# Pairing a minibinder with a strand of a leucine-rich repeat domain

An exposed β-strand poses a particular chemical problem. Its backbone amides and carbonyls already form hydrogen bonds with water, so a binder must replace those bonds with well-aligned ones of its own while also accommodating the surrounding side chains. Here the strand belonged to a leucine-rich repeat domain-containing protein from Bacteroides ovatus, and the binder was a 64-residue miniprotein. All structures and outcomes were computed, and none carried experimental confirmation.

Target sequence: MYCILLENMEFPNSLYYLGDFALSKTGVKNIIIPDSFTELGKSVFYGCTDLESISIQNNKLRIGGSLFYNCSGLKKVIYGSVIVPEKTFYGCSSLTEVKLLDSVKFIGEEAFESCTSLVSIDLPYLVEEIGKRSFRGCTSLSNINFPLSLRKIGANAFQGCINLKKVELPKRLEQYRYDFEDTTKFKWIK

Starting binder sequence: QKKFEKVDAAIGFKIDDEKYIAVYSADKKEYRLYRADSGEEVDKSNKEAFEEFKEIFKKIFKNL

Structure prediction before any mutation:
Amino acid sequence: MYCILLENMEFPNSLYYLGDFALSKTGVKNIIIPDSFTELGKSVFYGCTDLESISIQNNKLRIGGSLFYNCSGLKKVIYGSVIVPEKTFYGCSSLTEVKLLDSVKFIGEEAFESCTSLVSIDLPYLVEEIGKRSFRGCTSLSNINFPLSLRKIGANAFQGCINLKKVELPKRLEQYRYDFEDTTKFKWIK
Amino acid sequence: QKKFEKVDAAIGFKIDDEKYIAVYSADKKEYRLYRADSGEEVDKSNKEAFEEFKEIFKKIFKNL
């Protein structure tokens, strides 16, 4: 039995831009950003606590920082823009399902900070950089795969990931071991 | 004293190839339309532009 409770809000095809904070603290529940969009401003969905799911699959979309800051009810994300900007999912404390599409190359500073319910995330194969504190305070995070394209892990990227017990990381990245908790064990991959 | 960026209502829409931006004016308590290319304000006699914005506004805020 599947309900259509996850029905997405459809924006008109004439809409191409939402400015900074345009839908902040509104009661939006599900969002699909159509291909007609060229830009989303900073914090457009700031504090949308009723938001449960979003889908952004357009890799040509310019996205401002903090887009879903404190969307504390957000559970499911599909994200396909090239950059996950700074603080995009900061404080998304209910976030459990994240699908980063293959176009994603950069995880911004604090992008998933305090995503306390996030247990697992797969970084797609083009990801090159993980920003400072990007997963800081992801206290439930226990599984993450690092792609061969990865070249940099930002300062304290996994600080507070207290359940991240074992990580498989390419040996060429061993200099970044201190950006994890002291309790994290590493399996180095050649 | 009112700040433009606190008007949470900058909304870009298009009709065919013509791009418009609707911005809330706190002084006049209304949305004002501008051509995105030039920044030129749209005359209220342009009924097509204002009708399209009204429909967009209803769709966005009717069920929030």

In the starting model, binder A10, G12 and K14, on the first strand, formed backbone hydrogen bonds with target G19, Y16 and Y17, and S14. Binder K19 and Y20, on the second strand, met target Y16. The binder's helix and C-terminal tail lay over neighbouring loops, including target M9, P12 and L23. Each variant was compared with the parent sequence, meaning the best design at that point.

## 1. K59M

K59M made no difference to predicted binding. On the binder's helix, lysine had rested against target P12, and methionine did the same. Both offer a flexible, largely nonpolar chain to the proline ring, which suggested that this contact did not need the positive charge. The parent sequence was retained.

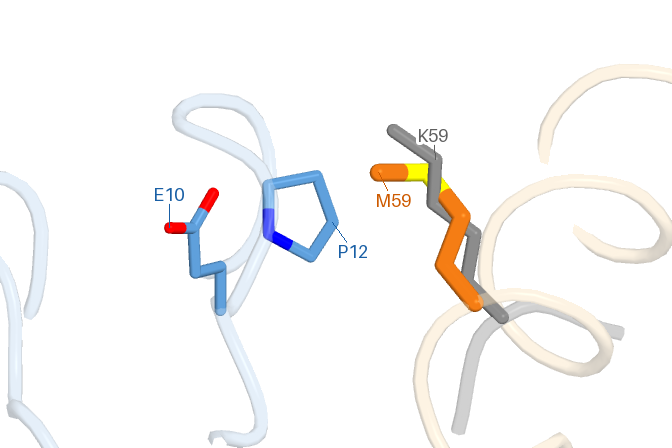
Binder K59M is shown near target E10 and P12, with the old side chain in gray, the new one in orange and target residues in blue. Each close-up shows one of several predicted models, with close polar atoms joined by dashes; the text counts only contacts that most of the models share.

## 2. D8I+A10T+I56L+I60L

Relative to the parent sequence, D8I+A10T+I56L+I60L was predicted to bind about equally well. Binder loop position 8 remained peripheral, and T10 kept the backbone bond to target G19. On the helix, L56 added target L15 to its contact with P12, while L60 settled against target F11 in place of glancing contacts with M9, L15 and L23. Binder K14 also reached target Y16. This rearranged packing brought no net benefit, and the changes were dropped.

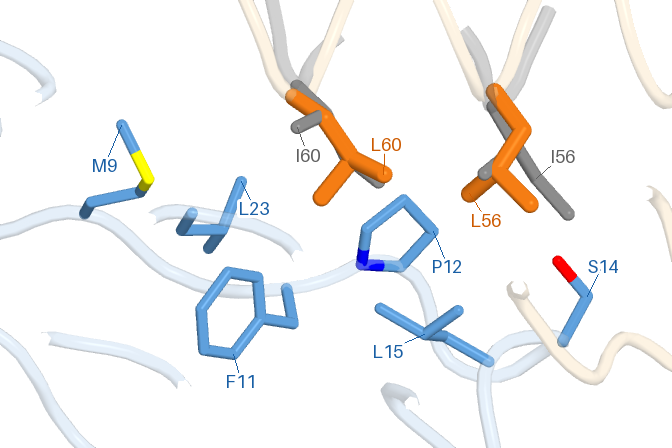
Binder I60L and I56L are shown with target M9, F11, P12, S14, L15 and L23.

## 3. K19A

With K19A, modelled binding dropped. The binder's lysine had lain against target Y16, and the alanine variant could not be placed reliably on the target. Lysine's methylene groups can cover part of an aromatic ring while its charged tip stays in water, a role for which alanine is too short. Losing that cover was a plausible cause, and K19 stayed.

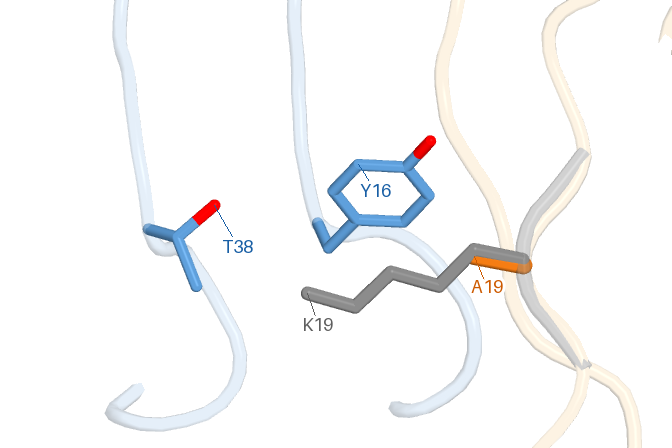
Binder K19A is shown near target Y16 and T38, with the variant laid onto the earlier design's pose.

## 4. K14N+Y20T+L64Y

The model indicated that K14N+Y20T+L64Y weakened the interface. In the parent sequence, binder K14 bonded to the backbone of target S14, Y20 made a hydrogen bond involving the backbone with target Y16, and terminal L64 touched target M9, T26 and V28. The variant gave no dependable complex in which to examine replacement contacts. With three contacting positions altered together, no single change could be blamed, and none was kept.

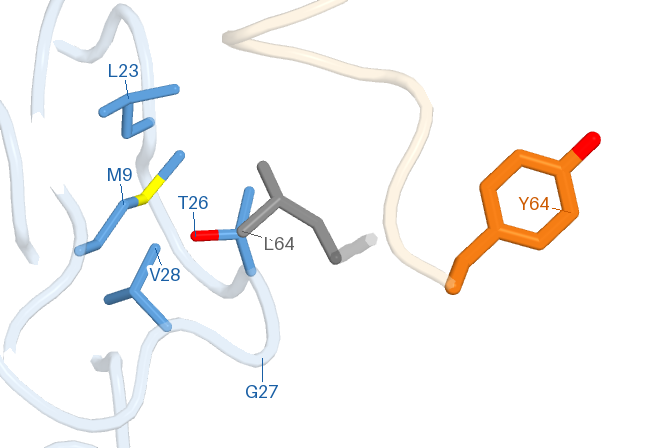
Binder L64Y is shown near target M9, L23, T26, G27 and V28, with the variant laid onto the earlier design's pose.

## 5. A9L+A10T+E18I

The outcome of A9L+A10T+E18I was a predicted gain in binding. Binder A9 had made no persistent contact, whereas L9 reached target A22. T10 preserved the backbone bond to target G19 and added packing against Y17, and unchanged binder I11 now met target L15. Position 18, on the binder's second strand, stayed clear of the target.

The larger side chains may have buried more nonpolar surface beside the paired strands, and threonine and isoleucine both favor strand geometry. Credit belonged to the combination, particularly as A10T had also appeared in the neutral variant 2. This design became the parent sequence.

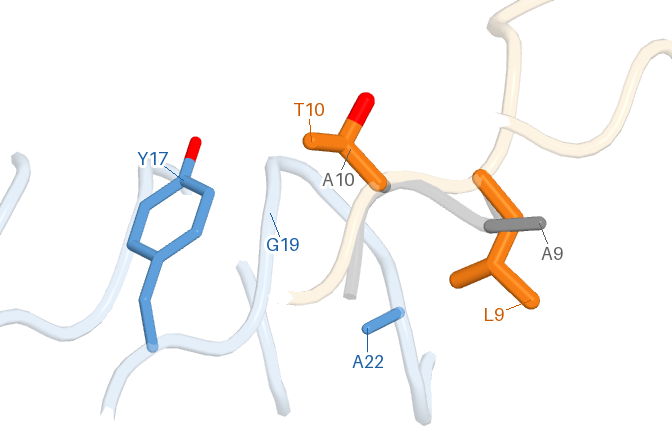
Binder A10T and A9L are shown with target Y17, G19 and A22.

## 6. I60L

The modelled complex bearing I60L was about as tight as that of the parent sequence. Binder I60 had touched target F11 and P12, while leucine touched M9 and F11, and binder I11 lost its contact with target L15. This nonpolar patch apparently accepted either isomer, trading one set of contacts for another. Isoleucine was retained.

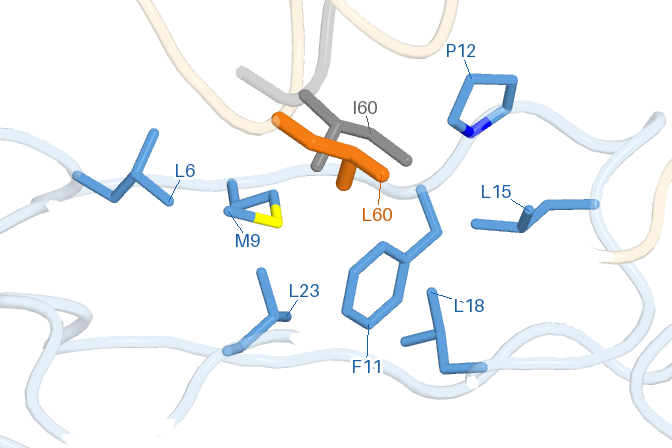
Binder I60L is shown with target L6, M9, F11, P12, L15, L18 and L23.

## 7. T10V+E52K+I56L

T10V+E52K+I56L was predicted to bind worse. Binder V10 reproduced threonine's contacts with target Y17 and G19, and L56 touched target L15 as well as P12. However, K52 lost the hydrogen bond that glutamate had made to target S14, and binder K59 came away from target P12. A carboxylate accepts hydrogen bonds, whereas lysine's ammonium group only donates them, so the charge reversal was a reasonable though unisolated suspect. The variant was discarded.

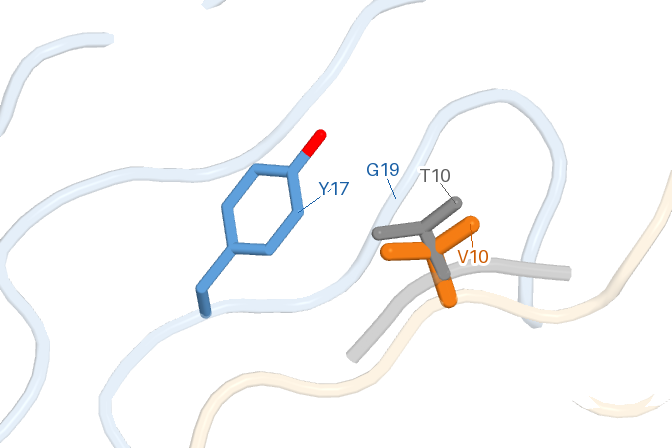
Binder T10V is shown with target Y17 and G19.

## 8. K14E

Predicted binding held steady with K14E. Binder position 14 kept its backbone hydrogen bond to target S14 despite the opposite charge. Because that bond used main-chain atoms, either of these long polar side chains could presumably support it. The parent sequence was unchanged.

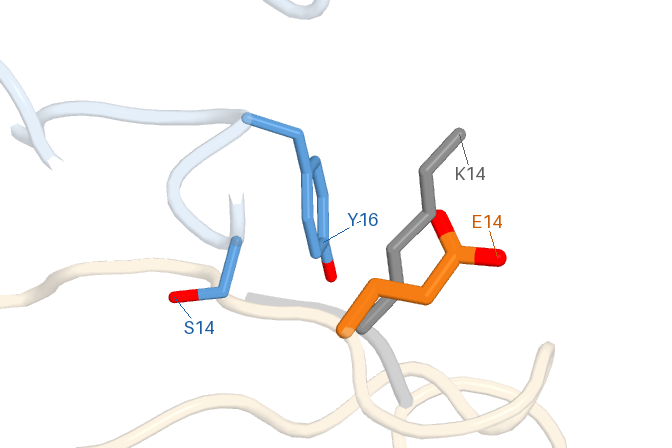
Binder K14E is shown with target S14 and Y16.

## 9. K19L+K59E+L64N

According to the model, K19L+K59E+L64N greatly weakened the interface, and no trustworthy arrangement of the complex emerged. In the parent sequence, binder K19 lay against target Y16, K59 against target P12, and L64, by then, against target C3 and L5. The changes removed two positive charges, added a negative one and made the terminal residue polar. The loss echoed K19A, hinting that leucine was also a poor substitute at position 19, but the other changes could have been responsible. All were rejected.

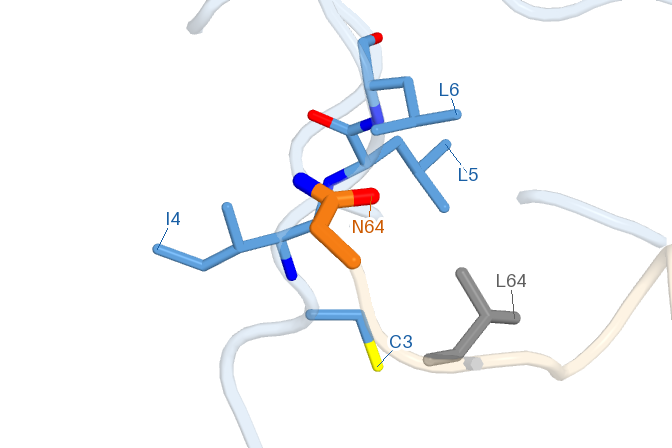
Binder L64N is shown near target C3, I4, L5 and L6, with the variant laid onto the earlier design's pose.

## 10. L9T+K14L+L64V

L9T+K14L+L64V produced a loss of predicted binding. Binder T9 still touched target A22, and L14 added packing against target S14 and Y16 to its backbone bond. The shorter V64, however, no longer reached target C3 and L5, and binder I11 lost target L15. These nonpolar losses may have outweighed the new contacts, although the individual effects were not separated. The parent sequence stood.

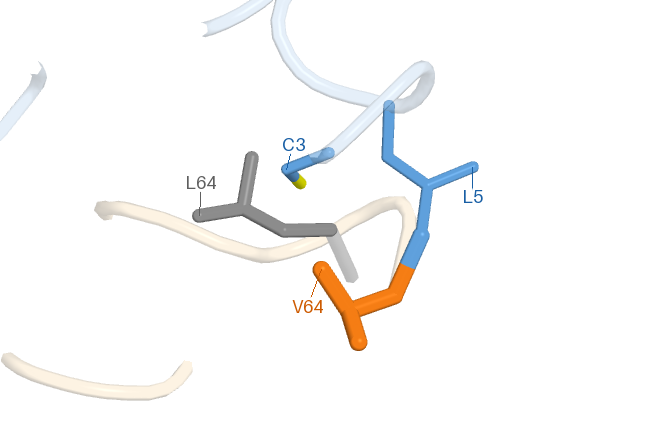
Binder L64V is shown with target C3 and L5.

## 11. G12E+I21V+L64A

The complex bearing G12E+I21V+L64A was predicted to be far looser, and its geometry was too uncertain to interpret. Binder G12 had bonded to the backbone of target Y16 and Y17, I21 had grazed the same tyrosines, and L64 had touched target C3 and L5. Glutamate introduced bulk and charge at the centre of the strand pairing, where glycine had no side chain. Crowding there was a plausible cause, compounded perhaps by the two shortened side chains. Nothing was carried forward.

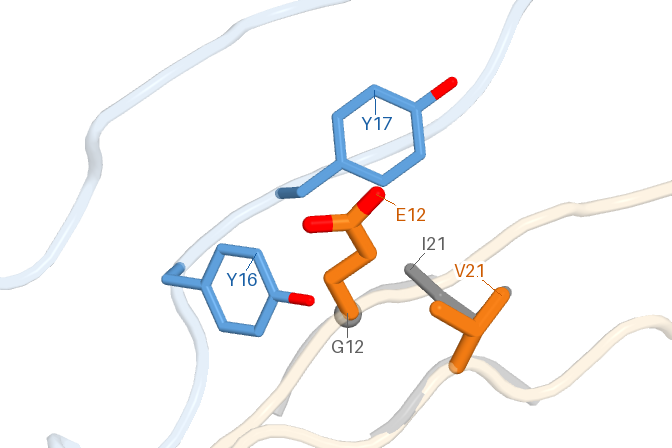
Binder G12E and I21V are shown near target Y16 and Y17, with the variant laid onto the earlier design's pose.

## 12. K3N

For K3N, the prediction was no real difference. Neither residue, in the binder's N-terminal loop, made a lasting contact with the target, consistent with a tolerant position. Neighbouring binder F4 gained a contact with target F21 without evident benefit, and the change was not adopted.

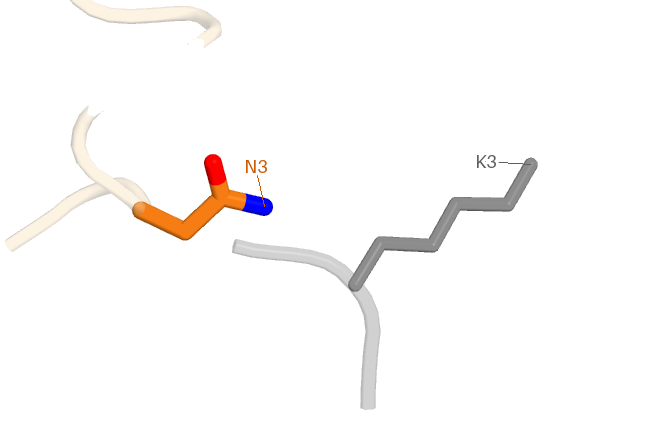
Binder K3N is shown with the old binder laid onto the new pose and no target residue close enough to be drawn.

## 13. F50W+I56L+I60L

Relative to the parent sequence, F50W+I56L+I60L was expected to bind worse. Binder position 50, on the helix, stayed away from the target, and L56 kept the contact with target P12. L60 exchanged target P12 for M9 and L15 while keeping F11, and binder I11 lost target L15. The contacts did not clearly explain the decline. Since I60L alone had been neutral, the bulkier tryptophan or the combination may have disturbed the seating of the helix. The variant was set aside.

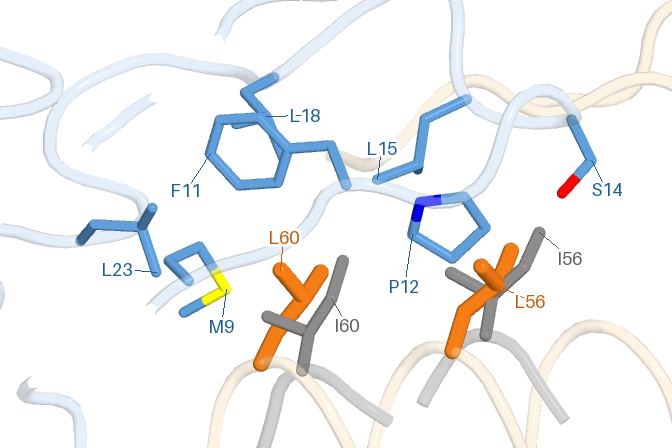
Binder I60L and I56L are shown with target M9, F11, P12, S14, L15, L18 and L23.

## 14. G12A+I60L+F61I

With G12A+I60L+F61I, modelled binding fell. Binder A12 kept the backbone bonds to target Y16 and Y17 and pressed against both residues, but the binder shifted and its Y20 lost the hydrogen bond to target Y16. L60 retained target F11 but not P12, and I61 lost the contact that phenylalanine had made with target L23.

New contacts from binder E52, I56 and N63 to target S14, L15 and M9, respectively, did not compensate. Even a methyl group at position 12 may have displaced the strand, though the missing aromatic ring at 61 was an equally available explanation. The parent sequence was kept.

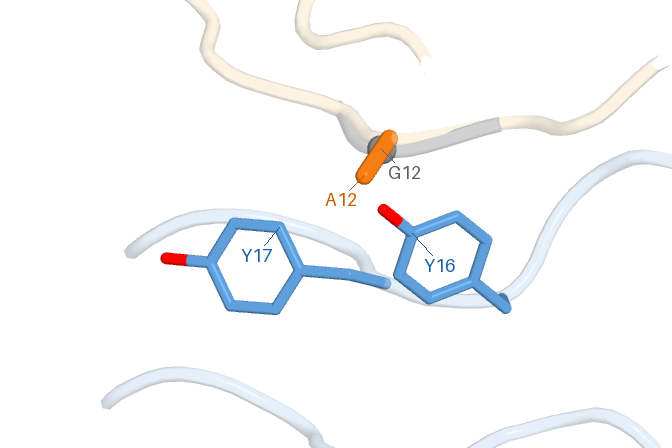
Binder G12A is shown with target Y16 and Y17.

## 15. K62G

The model indicated that K62G strengthened the interface. Neither lysine nor glycine at this position in the binder's C-terminal loop held a contact with the target, so direct interactions did not account for the gain. Glycine can adopt backbone angles unfavorable to other residues and often terminates helices, and it may have let the helix end and tail settle more comfortably. This variant became the parent sequence.

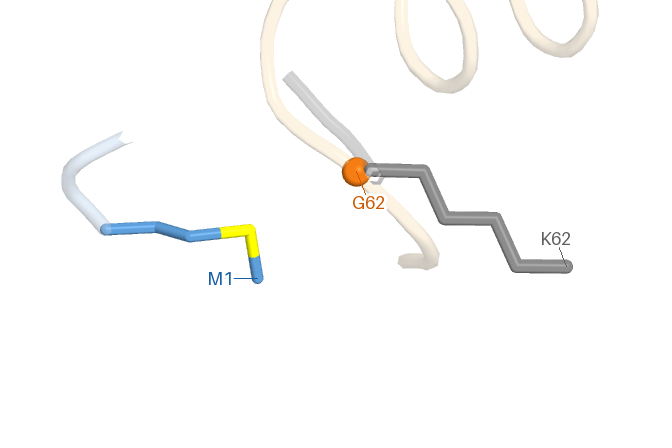
Binder K62G is shown with target M1.

## 16. Q1R+K14L+K59R+I60L

The outcome of Q1R+K14L+K59R+I60L was weaker predicted binding. Binder R1 lost glutamine's marginal contact with target K25. Otherwise, L14 still bonded to the backbone of target S14, R59 still touched target P12, and L60 met target M9 and F11, as I60 did in this parent. Such similar contacts left the result largely unexplained, although K14L had now appeared in two weaker variants. The changes were not retained.

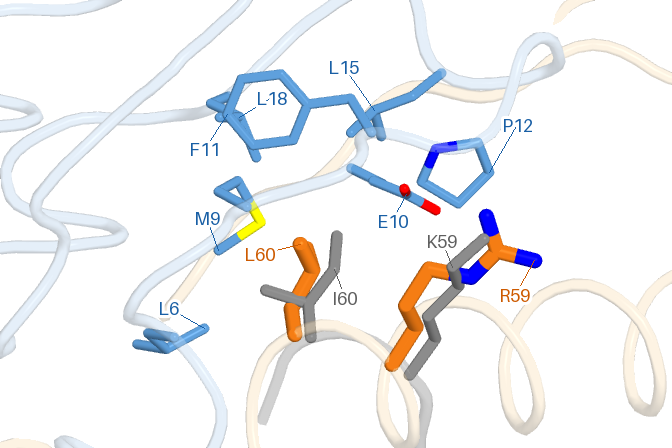
Binder I60L and K59R are shown with target L6, M9, E10, F11, P12, L15 and L18.

## 17. K2Y+K3N+I15L+F53M

The complex bearing K2Y+K3N+I15L+F53M was predicted to be tighter. Binder K2 had made no stable contact, whereas Y2 brushed target F21, S24 and K25. Binder positions 3, 15 and 53 stayed off the target. Elsewhere, binder I60 gained target L15, while binder L9 lost target A22.

Removing two lysines near target K25 may have eased repulsion, and the strand and helix changes may have adjusted the binder's own packing. K3N had been neutral on an earlier parent, and no single change could be credited. All four were carried forward.

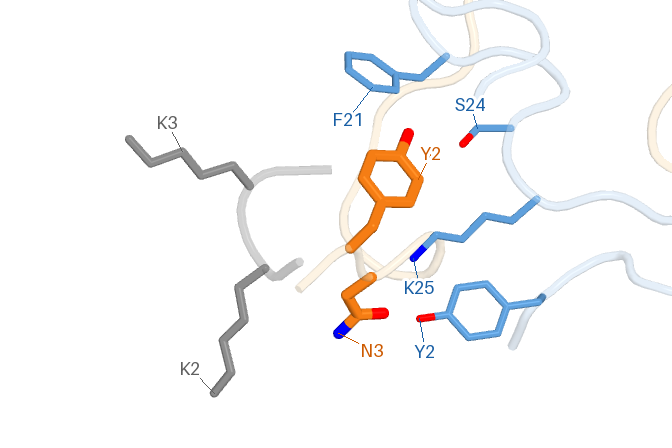
Binder K2Y and K3N are shown near target Y2, F21, S24 and K25, with the old binder laid onto the new pose.

## The resulting design

Variant 17 was the best overall, with a confidently modelled interface and predicted binding far better than at the start. It carried K2Y+K3N+A9L+A10T+I15L+E18I+F53M+K62G.

Final binder sequence: QYNFEKVDLTIGFKLDDIKYIAVYSADKKEYRLYRADSGEEVDKSNKEAFEEMKEIFKKIFGNL

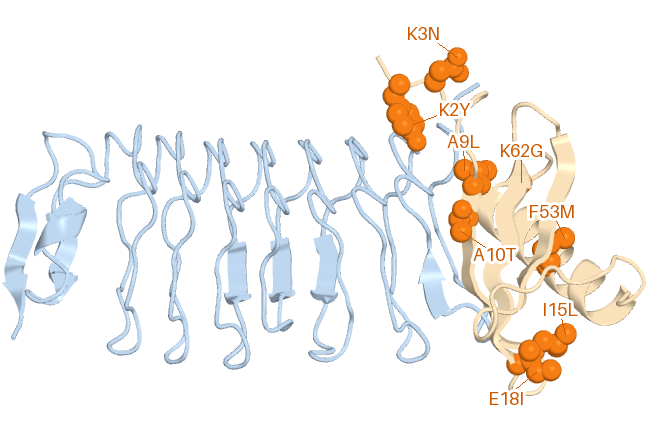
The whole final complex is shown with the target in pale blue, the binder in pale orange and side chains that differ from the start as orange spheres.

## What this target asks of a binder

The predictions favored a binder strand paired with the target's backbone, through T10 to target G19, G12 to target Y16 and Y17, and K14 to target S14. Glycine appeared safest at 12, a small β-branched residue suited 10, and either lysine or glutamate served at 14. The target's tyrosines were covered by binder K19 and Y20 at Y16, and by binder T10 and I21 at Y17. Among these, the long lysine at 19 had the only support from a single change.

Around the strands, the models favored nonpolar packing: binder I11 and I60 against target L15, I56 and K59 against target P12, F61 against target A22 and L23, and F4 against target S24 and K25. Methionine was tolerated at binder position 59 and leucine at 60. Binder E52 supplied a hydrogen bond to target S14, and glycine at 62 helped, apparently indirectly.

The predictions argued most directly against shortening binder K19 to alanine. On evidence from combined changes only, they also disfavored adding a side chain at 12, placing leucine at 14, reversing the charge at 52, removing the aromatic ring at 61, and replacing L64, even though that residue had no steady contact in the final model. New contacts alone did not ensure better predicted binding, and every improvement left the backbone pairing intact.